The target is an MbcA/ParS/Xre antitoxin family protein from Alteromonas.

Target sequence: MRENHNIITSDGLAIELREFFENDEQLMNEWINTPLPILEGQKPAELFGNVEGREKLMHVLGLMKNGDTA

Starting nanobody, numbered sequentially along its chain: QVQLQESGGGLVQAGGSLRLSCAASGTISSIKAMGWYRQAPGKEREFVAAIIANVIIRYADSVKGRFTISRDNAKNTVYLQMNSLKPEDTAVYYCAVSKSNRLSVSSIDYWGQGTQVTVSS

The two are predicted to dock like this:
């Protein structure tokens, strides 16, 4: 088990998104290209390029799984 | 085990407006889509509007531009603002939730009891 370096990779994030969207790639692609209020109008697609962005997206996905975002 | 509570239906003249509300409670952490369907006498239940993944909005062609779906960030409540109402919009309106991203009637996991909307000419 990794103890204190849980780095979120692009591939790891993509797996989590596909699981949430039930492998509906068209719906997932629509979501990643939708400006989100919780991201101050940024699109999820703009956040894949670095660890901080991917951490933010994993946080957003967690909120969605719990019914907290709208 | 989701409970849905609808409100806001009623009688209105053509050209008028109504706002429907639906609050979801219970085991809400698995809900991926919330929306509205309607059923007129003698017709099948049909899709009206939904929000998928909290931000992706879908409308039936017959209501696009007249109806607006929205969601309250503070709770699991969706609203349907219905403007420019026509007699053809007369129906029982049902709140619906799904644990999937699919919007077909067969994909809906929980239905509300319905609220009557009647649009007089």
């Amino acid at each position: 088990m990794r103890e204190n370096h849980n780095i979120i990779t692009s591939d790891g994030l993509a797996i989590e998104l596909r699981e949430f969207f039930e492998n509906d790639e068209q719906l997932m692609n629509e979501w990643i290209n939708t400006p989100l209020p919780i991201l101050e109008g940024q699109k999820p697609a703009e956040l894949f390029g670095n660890v901080e962005g991917r951490e933010k997206l994993m946080h957003v996905l967690g909120l969605m799984k719990n019914g907290d975002t709208a | 085990q989701v409970q849905l509570q609808e409100s806001g239906g009623g009688l209105v003249q053509a050209g008028g407006s109504l706002r429907l509300s639906c609050a979801a409670s219970g085991t809400i952490s698995s809900i991926k889509a919330m929306g509205w369907y309607r059923q007129a006498p003698g017709k099948e239940r049909e899709f009206v509007a939904a929000i998928i993944a909290n931000v992706i909005i879908r409308y039936a062609d017959s209501v696009k531009g007249r109806f607006t779906i929205s969601r309250d960030n503070a709770k699991n409540t969706v609203y349907l603002q219905m403007n420019s109402l026509k007699p053809e919009d007369t129906a029982v309106y049902y709140c619906a939730v799904s644990k999937s991203n699919r919007l077909s009637v067969s994909s809906i996991d929980y239905w509300g009891q319905g609220t009557q909307v009647t649009v007089s000419s």

Every structure and binding outcome here is a computational prediction, not a measurement.

## Mutant 1

The binder receives I56→V in CDR2 and R102→I in CDR3. I56 rests against target L27, E30 and W31, while R102 forms a salt bridge with target E22. With both edits engineered in, the target is predicted to find the binder a looser partner. No reliable pose emerges, and neither edit can be blamed alone. The starting design remains the current lead.

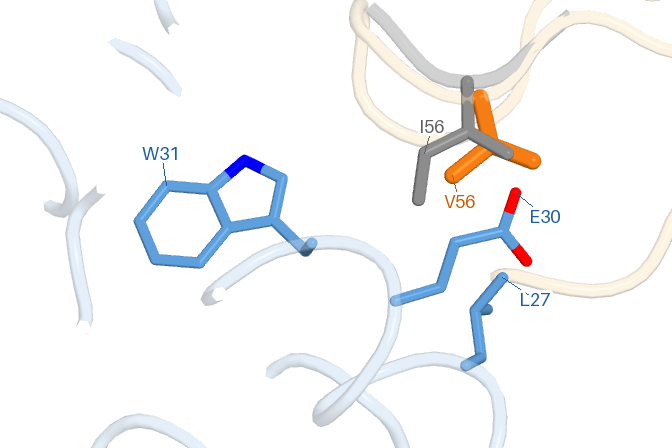
I56→V overlaid on the earlier pose, with the old side chain gray, the new one orange, and target L27, E30 and W31 blue. The close-ups each come from a single predicted structure, whose polar contacts are dashed; the description keeps to bonds found in a majority of the models.

## Mutant 2

N54→D changes a CDR2 residue that hydrogen-bonds to target T69. This variant is predicted to bind about as well as the current lead. D54 only grazes target M64, and binder S29 leaves target N66, so the T69 bond seems dispensable.

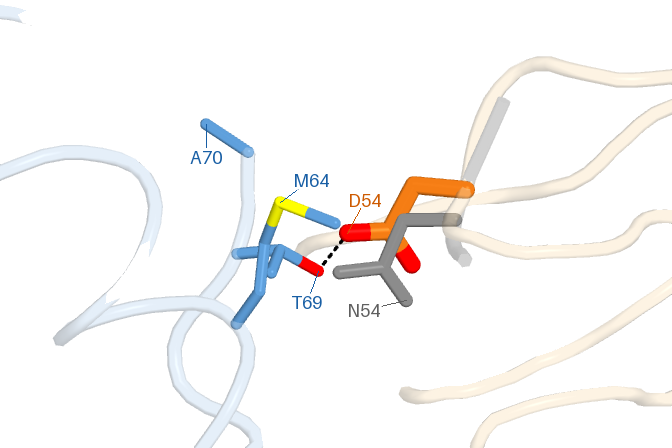
N54→D beside target M64, T69 and A70.

## Mutant 3

S30→Y enlarges a CDR1 residue brushing target K65, and I56→N puts an amide where isoleucine meets target L27, E30 and W31. With these installed, the binder is expected to prove inferior. Its placement is uncertain; crowding or lost hydrophobic contact could be responsible.

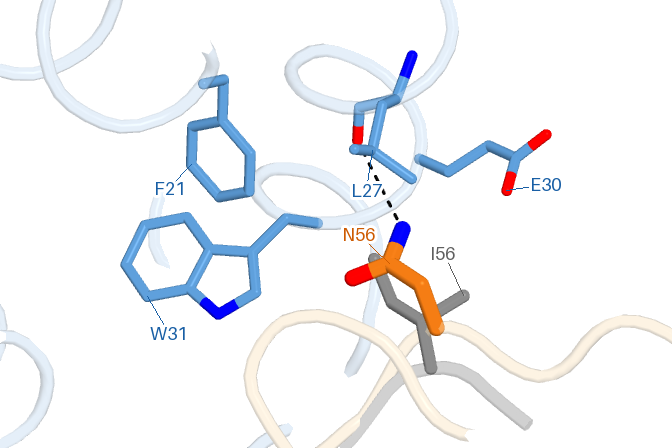
I56→N with target F21, L27, E30 and W31.

## Mutant 4

S29→A trims a contact with target N66, and N101→Q lengthens a CDR3 residue that hydrogen-bonds to target E22 and touches L27. The target is predicted to find this an essentially unchanged partner. A29 skims target N66 and G67. Q101 bonds to the target's F21 backbone and lies against F21, E22 and L27, perhaps offsetting the lost bonds.

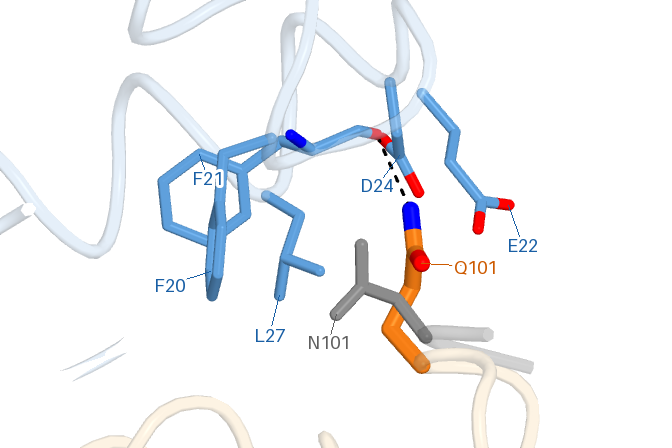
N101→Q among target F20, F21, E22 and L27.

## Mutant 5

N54→G removes the side chain bonded to target T69, and R102→L removes the charge paired with target E22. In predicted binding, this variant resembles the current lead. Both contacts become faint. Either the salt bridge is dispensable or the edits offset each other.

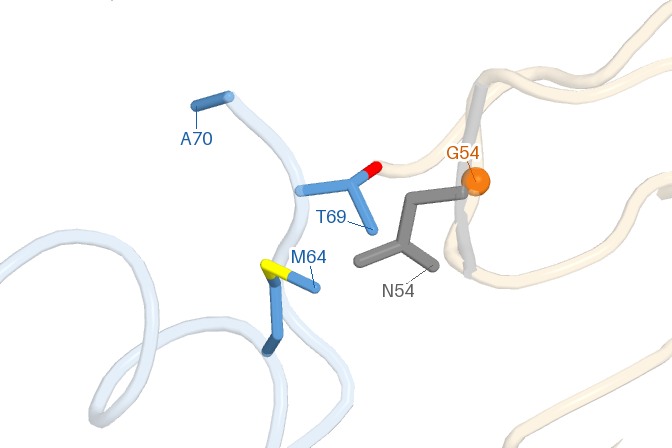
N54→G near target M64, T69 and A70.

## Mutant 6

S29→K alters the contact with target N66, and N101→Y replaces the amide bonded to target E22. With both installed, the binder is modelled as inferior. No dependable pose results. The ring may fit poorly where an amide sat, but the lysine could also contribute.

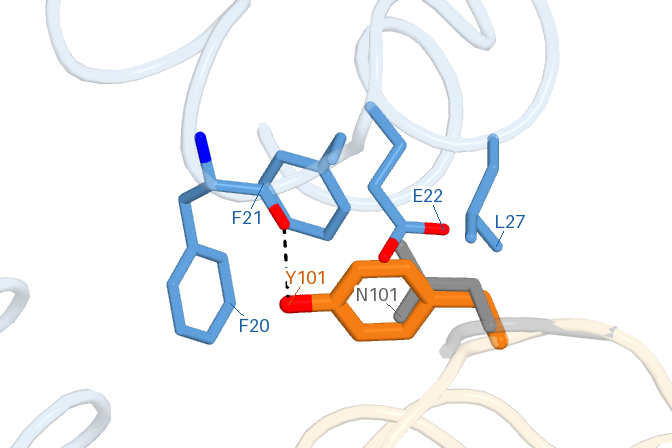
N101→Y with target F20, F21, E22 and L27.

## Mutant 7

N54→D and R102→D place acids at the contacts with target T69 and E22. The target is expected to find this a looser partner, and the pose is unresolved. Since N54→D alone is neutral, suspicion falls on D102, which may repel E22.

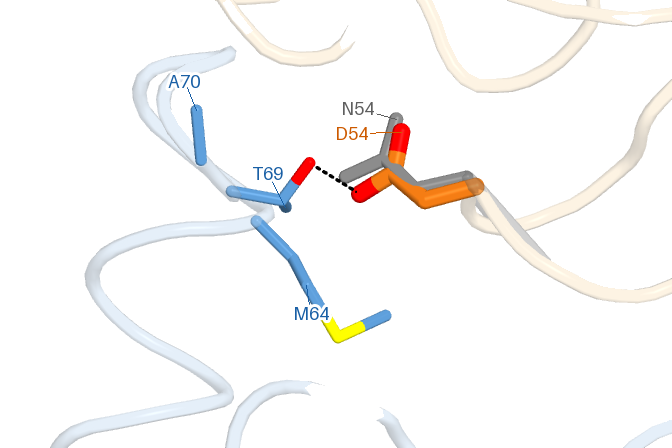
N54→D near target M64, T69 and A70.

## Mutant 8

V55→L enlarges the CDR2 contact with target L36, and N101→H puts a ring at the contact with target E22 and L27. This variant is predicted to bind more weakly than the current lead. Without a trustworthy pose, contacts cannot explain why.

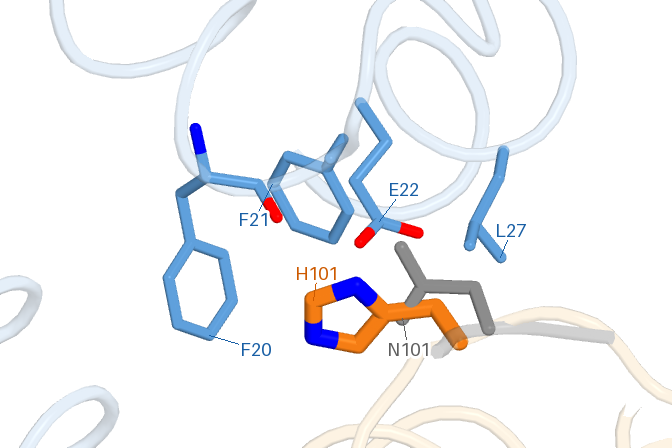
N101→H with target F20, F21, E22 and L27.

## Mutant 9

S29→R and S30→G change the residues touching target N66 and, lightly, K65. With these installed, the binder is predicted to prove superior. R29 stays against N66, G30 makes a backbone-to-backbone hydrogen bond with K65, and binder I28 reaches target G67. Glycine may let CDR1 approach the end of this target helix, though neither edit is tested alone. Both enter the current lead.

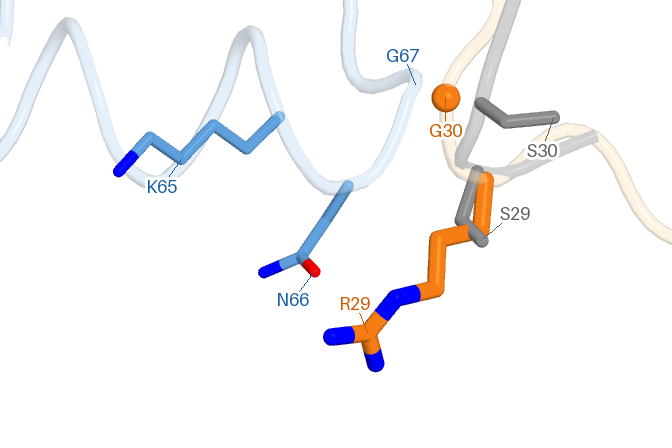
S29→R and S30→G beside target K65, N66 and G67.

## Mutant 10

R58→Y replaces the CDR2 arginine that forms a salt bridge with target E30. The target is predicted to find this a much looser partner. No convincing pose appears, suggesting that the charge pair anchors the binder.

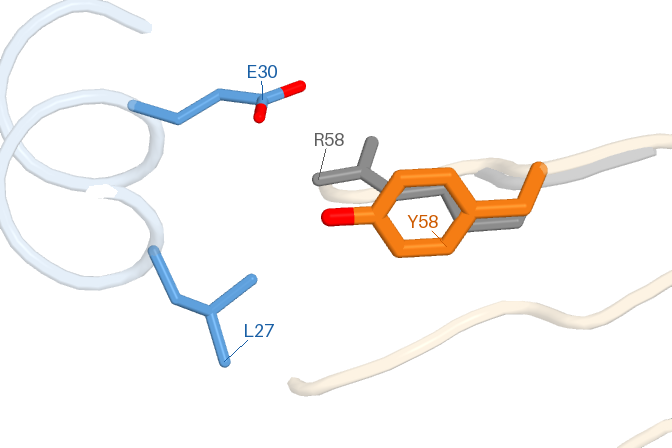
R58→Y overlaid on the earlier pose, with target L27 and E30.

## Mutant 11

I52→L reshapes a CDR2 contact with target L27, and S100→Y enlarges a CDR3 residue grazing target E22. This variant's computed binding is about that of the current lead. Y100 lies against E22 and binder K32 gains a salt bridge to it. Losses may cancel these gains: L52 scarcely reaches L27, binder N101 loses a bond to E22, and I28 leaves target G67.

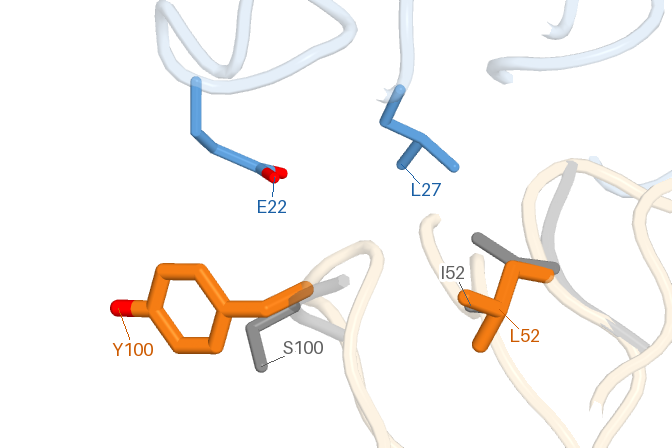
I52→L and S100→Y with target E22 and L27.

## Mutant 12

N54→G, now alone, removes a side chain resting on target T69. With it installed, the binder is expected to prove superior. G54 only brushes target T69 and A70, while binder N101 gains a bond to the target's F21 backbone. Glycine may allow a more favorable CDR2 turn. The edit joins the current lead.

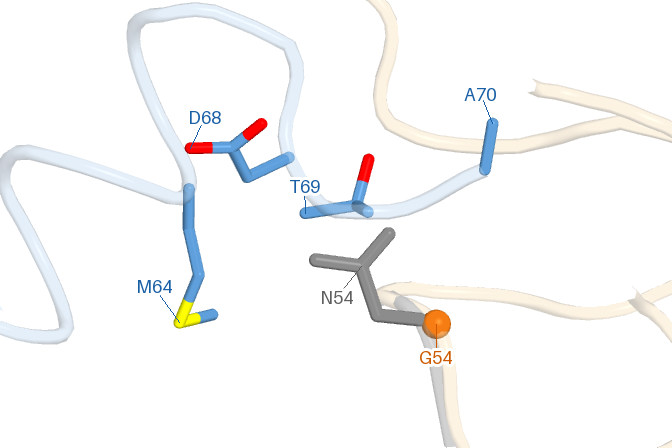
N54→G near target M64, D68, T69 and A70.

## Mutant 13

I52→Q and I56→T replace both isoleucines touching target L27 with polar residues. The target is predicted to find this a far looser partner. The pose is uncertain, plausibly because this helix face needs hydrophobic cover.

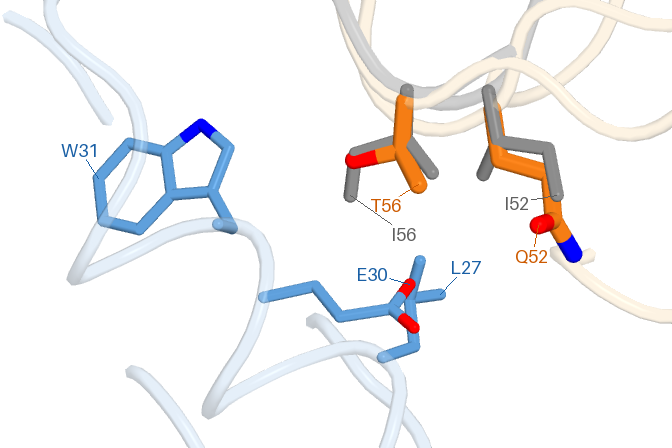
I52→Q and I56→T with target L27, E30 and W31.

## Mutant 14

G54→A adds a methyl group where glycine skims target T69 and A70. This variant is modelled as a much weaker binder than the current lead. A54 holds no lasting contact, and binder N101 loses its bond to target F21. The loop may favor backbone angles that come easily to glycine.

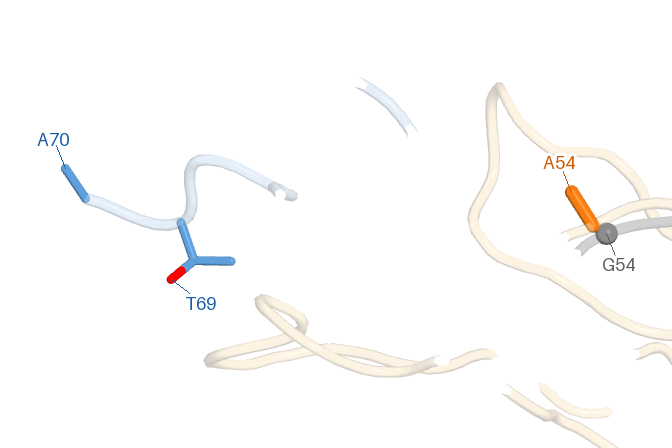
G54→A beside target T69 and A70.

## Mutant 15

R58→Y again removes the salt bridge to target E30, now with G54 in the binder. With it installed, predicted binding is far inferior. Y58 hydrogen-bonds to E30, binder R71 and N101 gain bonds to target T69 and F20 respectively, and I28 leaves target G67. A neutral hydrogen bond apparently cannot replace the charge pair.

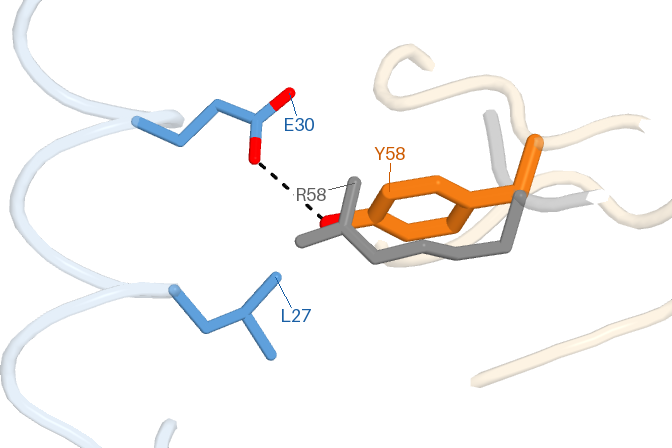
R58→Y with target L27 and E30.

## Mutant 16

I31→S changes a CDR1 residue grazing target M64 and G67, and A53→V enlarges the CDR2 contact with target F21. The target is expected to find this a roughly unchanged partner. S31 keeps its light contacts, V53 meets target F20, F21 and M64, and binder R71 bonds to target T69. However, CDR1 loses the G30 bond and the I28 contact, possibly cancelling the gain.

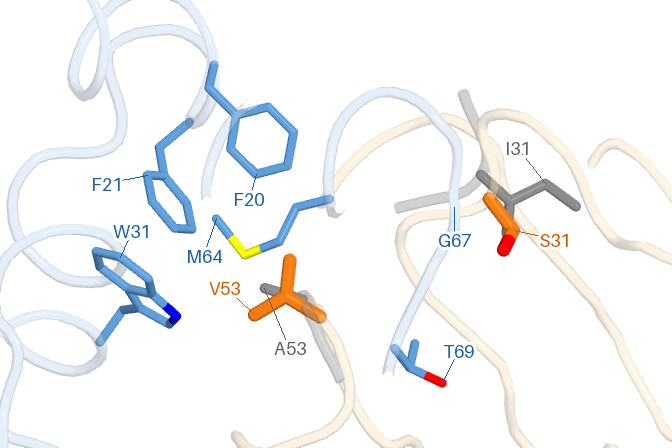
I31→S and A53→V with target F20, F21, M64 and G67.

## Mutant 17

G54→T puts a branched side chain at the light contact with target T69 and A70. This variant is predicted to bind more weakly than the current lead. T54 finds no stable contact, although binder N101 gains a bond to target F20. Threonine costs less than the smaller alanine, so backbone preference seems a likelier cause than bulk alone.

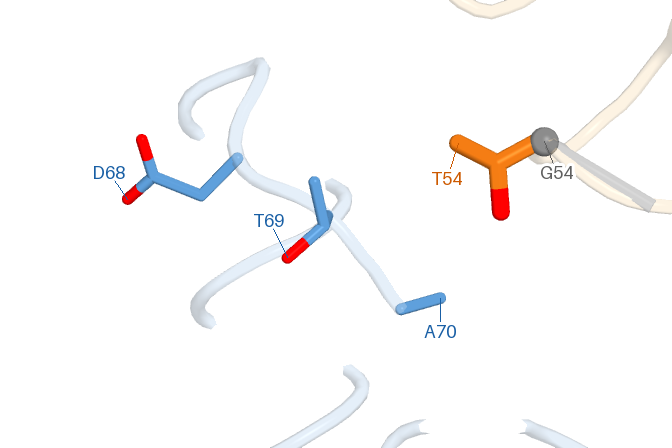
G54→T near target D68, T69 and A70.

## Mutant 18

I52→L revisits the contact with target L27, and S100→I replaces the serine grazing target E22. With both installed, the binder is predicted to prove superior. L52 holds L27, I100 rests against E22, and binder N101 trades the target's F21 backbone for that of F20. Binder I28 and V55 lose target G67 and T34 respectively. A closer fit around E22 may outweigh those losses, though neither edit earns sole credit. Both are kept.

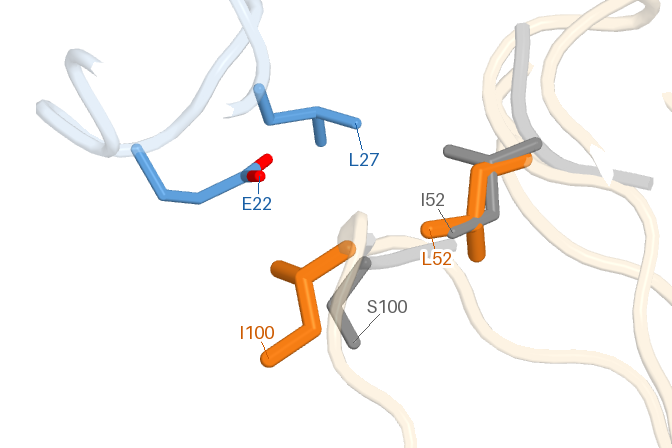
I52→L and S100→I with target E22 and L27.

## What this target wants

Mutant 18 is the best design overall. It carries S29→R, S30→G, I52→L, N54→G and S100→I, and is predicted to bind far better than the start.

Final sequence: QVQLQESGGGLVQAGGSLRLSCAASGTIRGIKAMGWYRQAPGKEREFVAAILAGVIIRYADSVKGRFTISRDNAKNTVYLQMNSLKPEDTAVYYCAVSKINRLSVSSIDYWGQGTQVTVSS

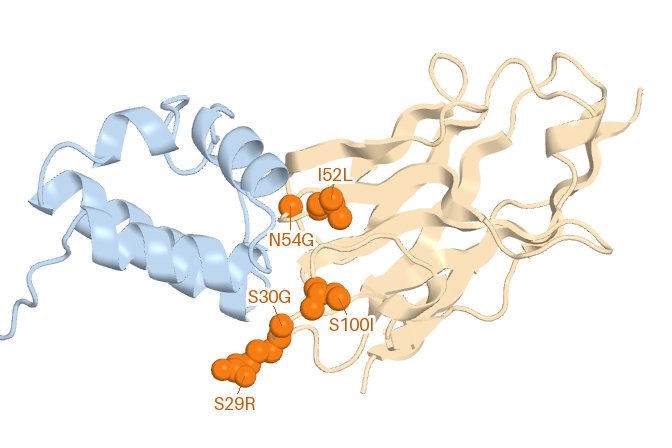
The final complex, with the target pale blue, the binder pale orange and the changed side chains as orange spheres.

The predictions favor hydrophobic contacts flanked by positive charge. In CDR2, A53 meets target F21, V55 meets target L36, and aliphatic residues at 52 and 56 cover target L27. Binder R58 pairs with target E30, the clearest charge requirement. Binder K32, I100, N101 and R102 surround target E22, with K32 supplying the salt bridge. K32 and N101 also bond to the target's F20 backbone.

They also favor glycine at binder position 54, and R29 with G30 for hydrogen bonds to target N66 and K65. They disfavor tyrosine at 58, alanine or threonine at 54, and probably an acid at 102. Polar residues at 52 or 56 and rings at 101 also look unfavorable, although that evidence comes only from paired edits.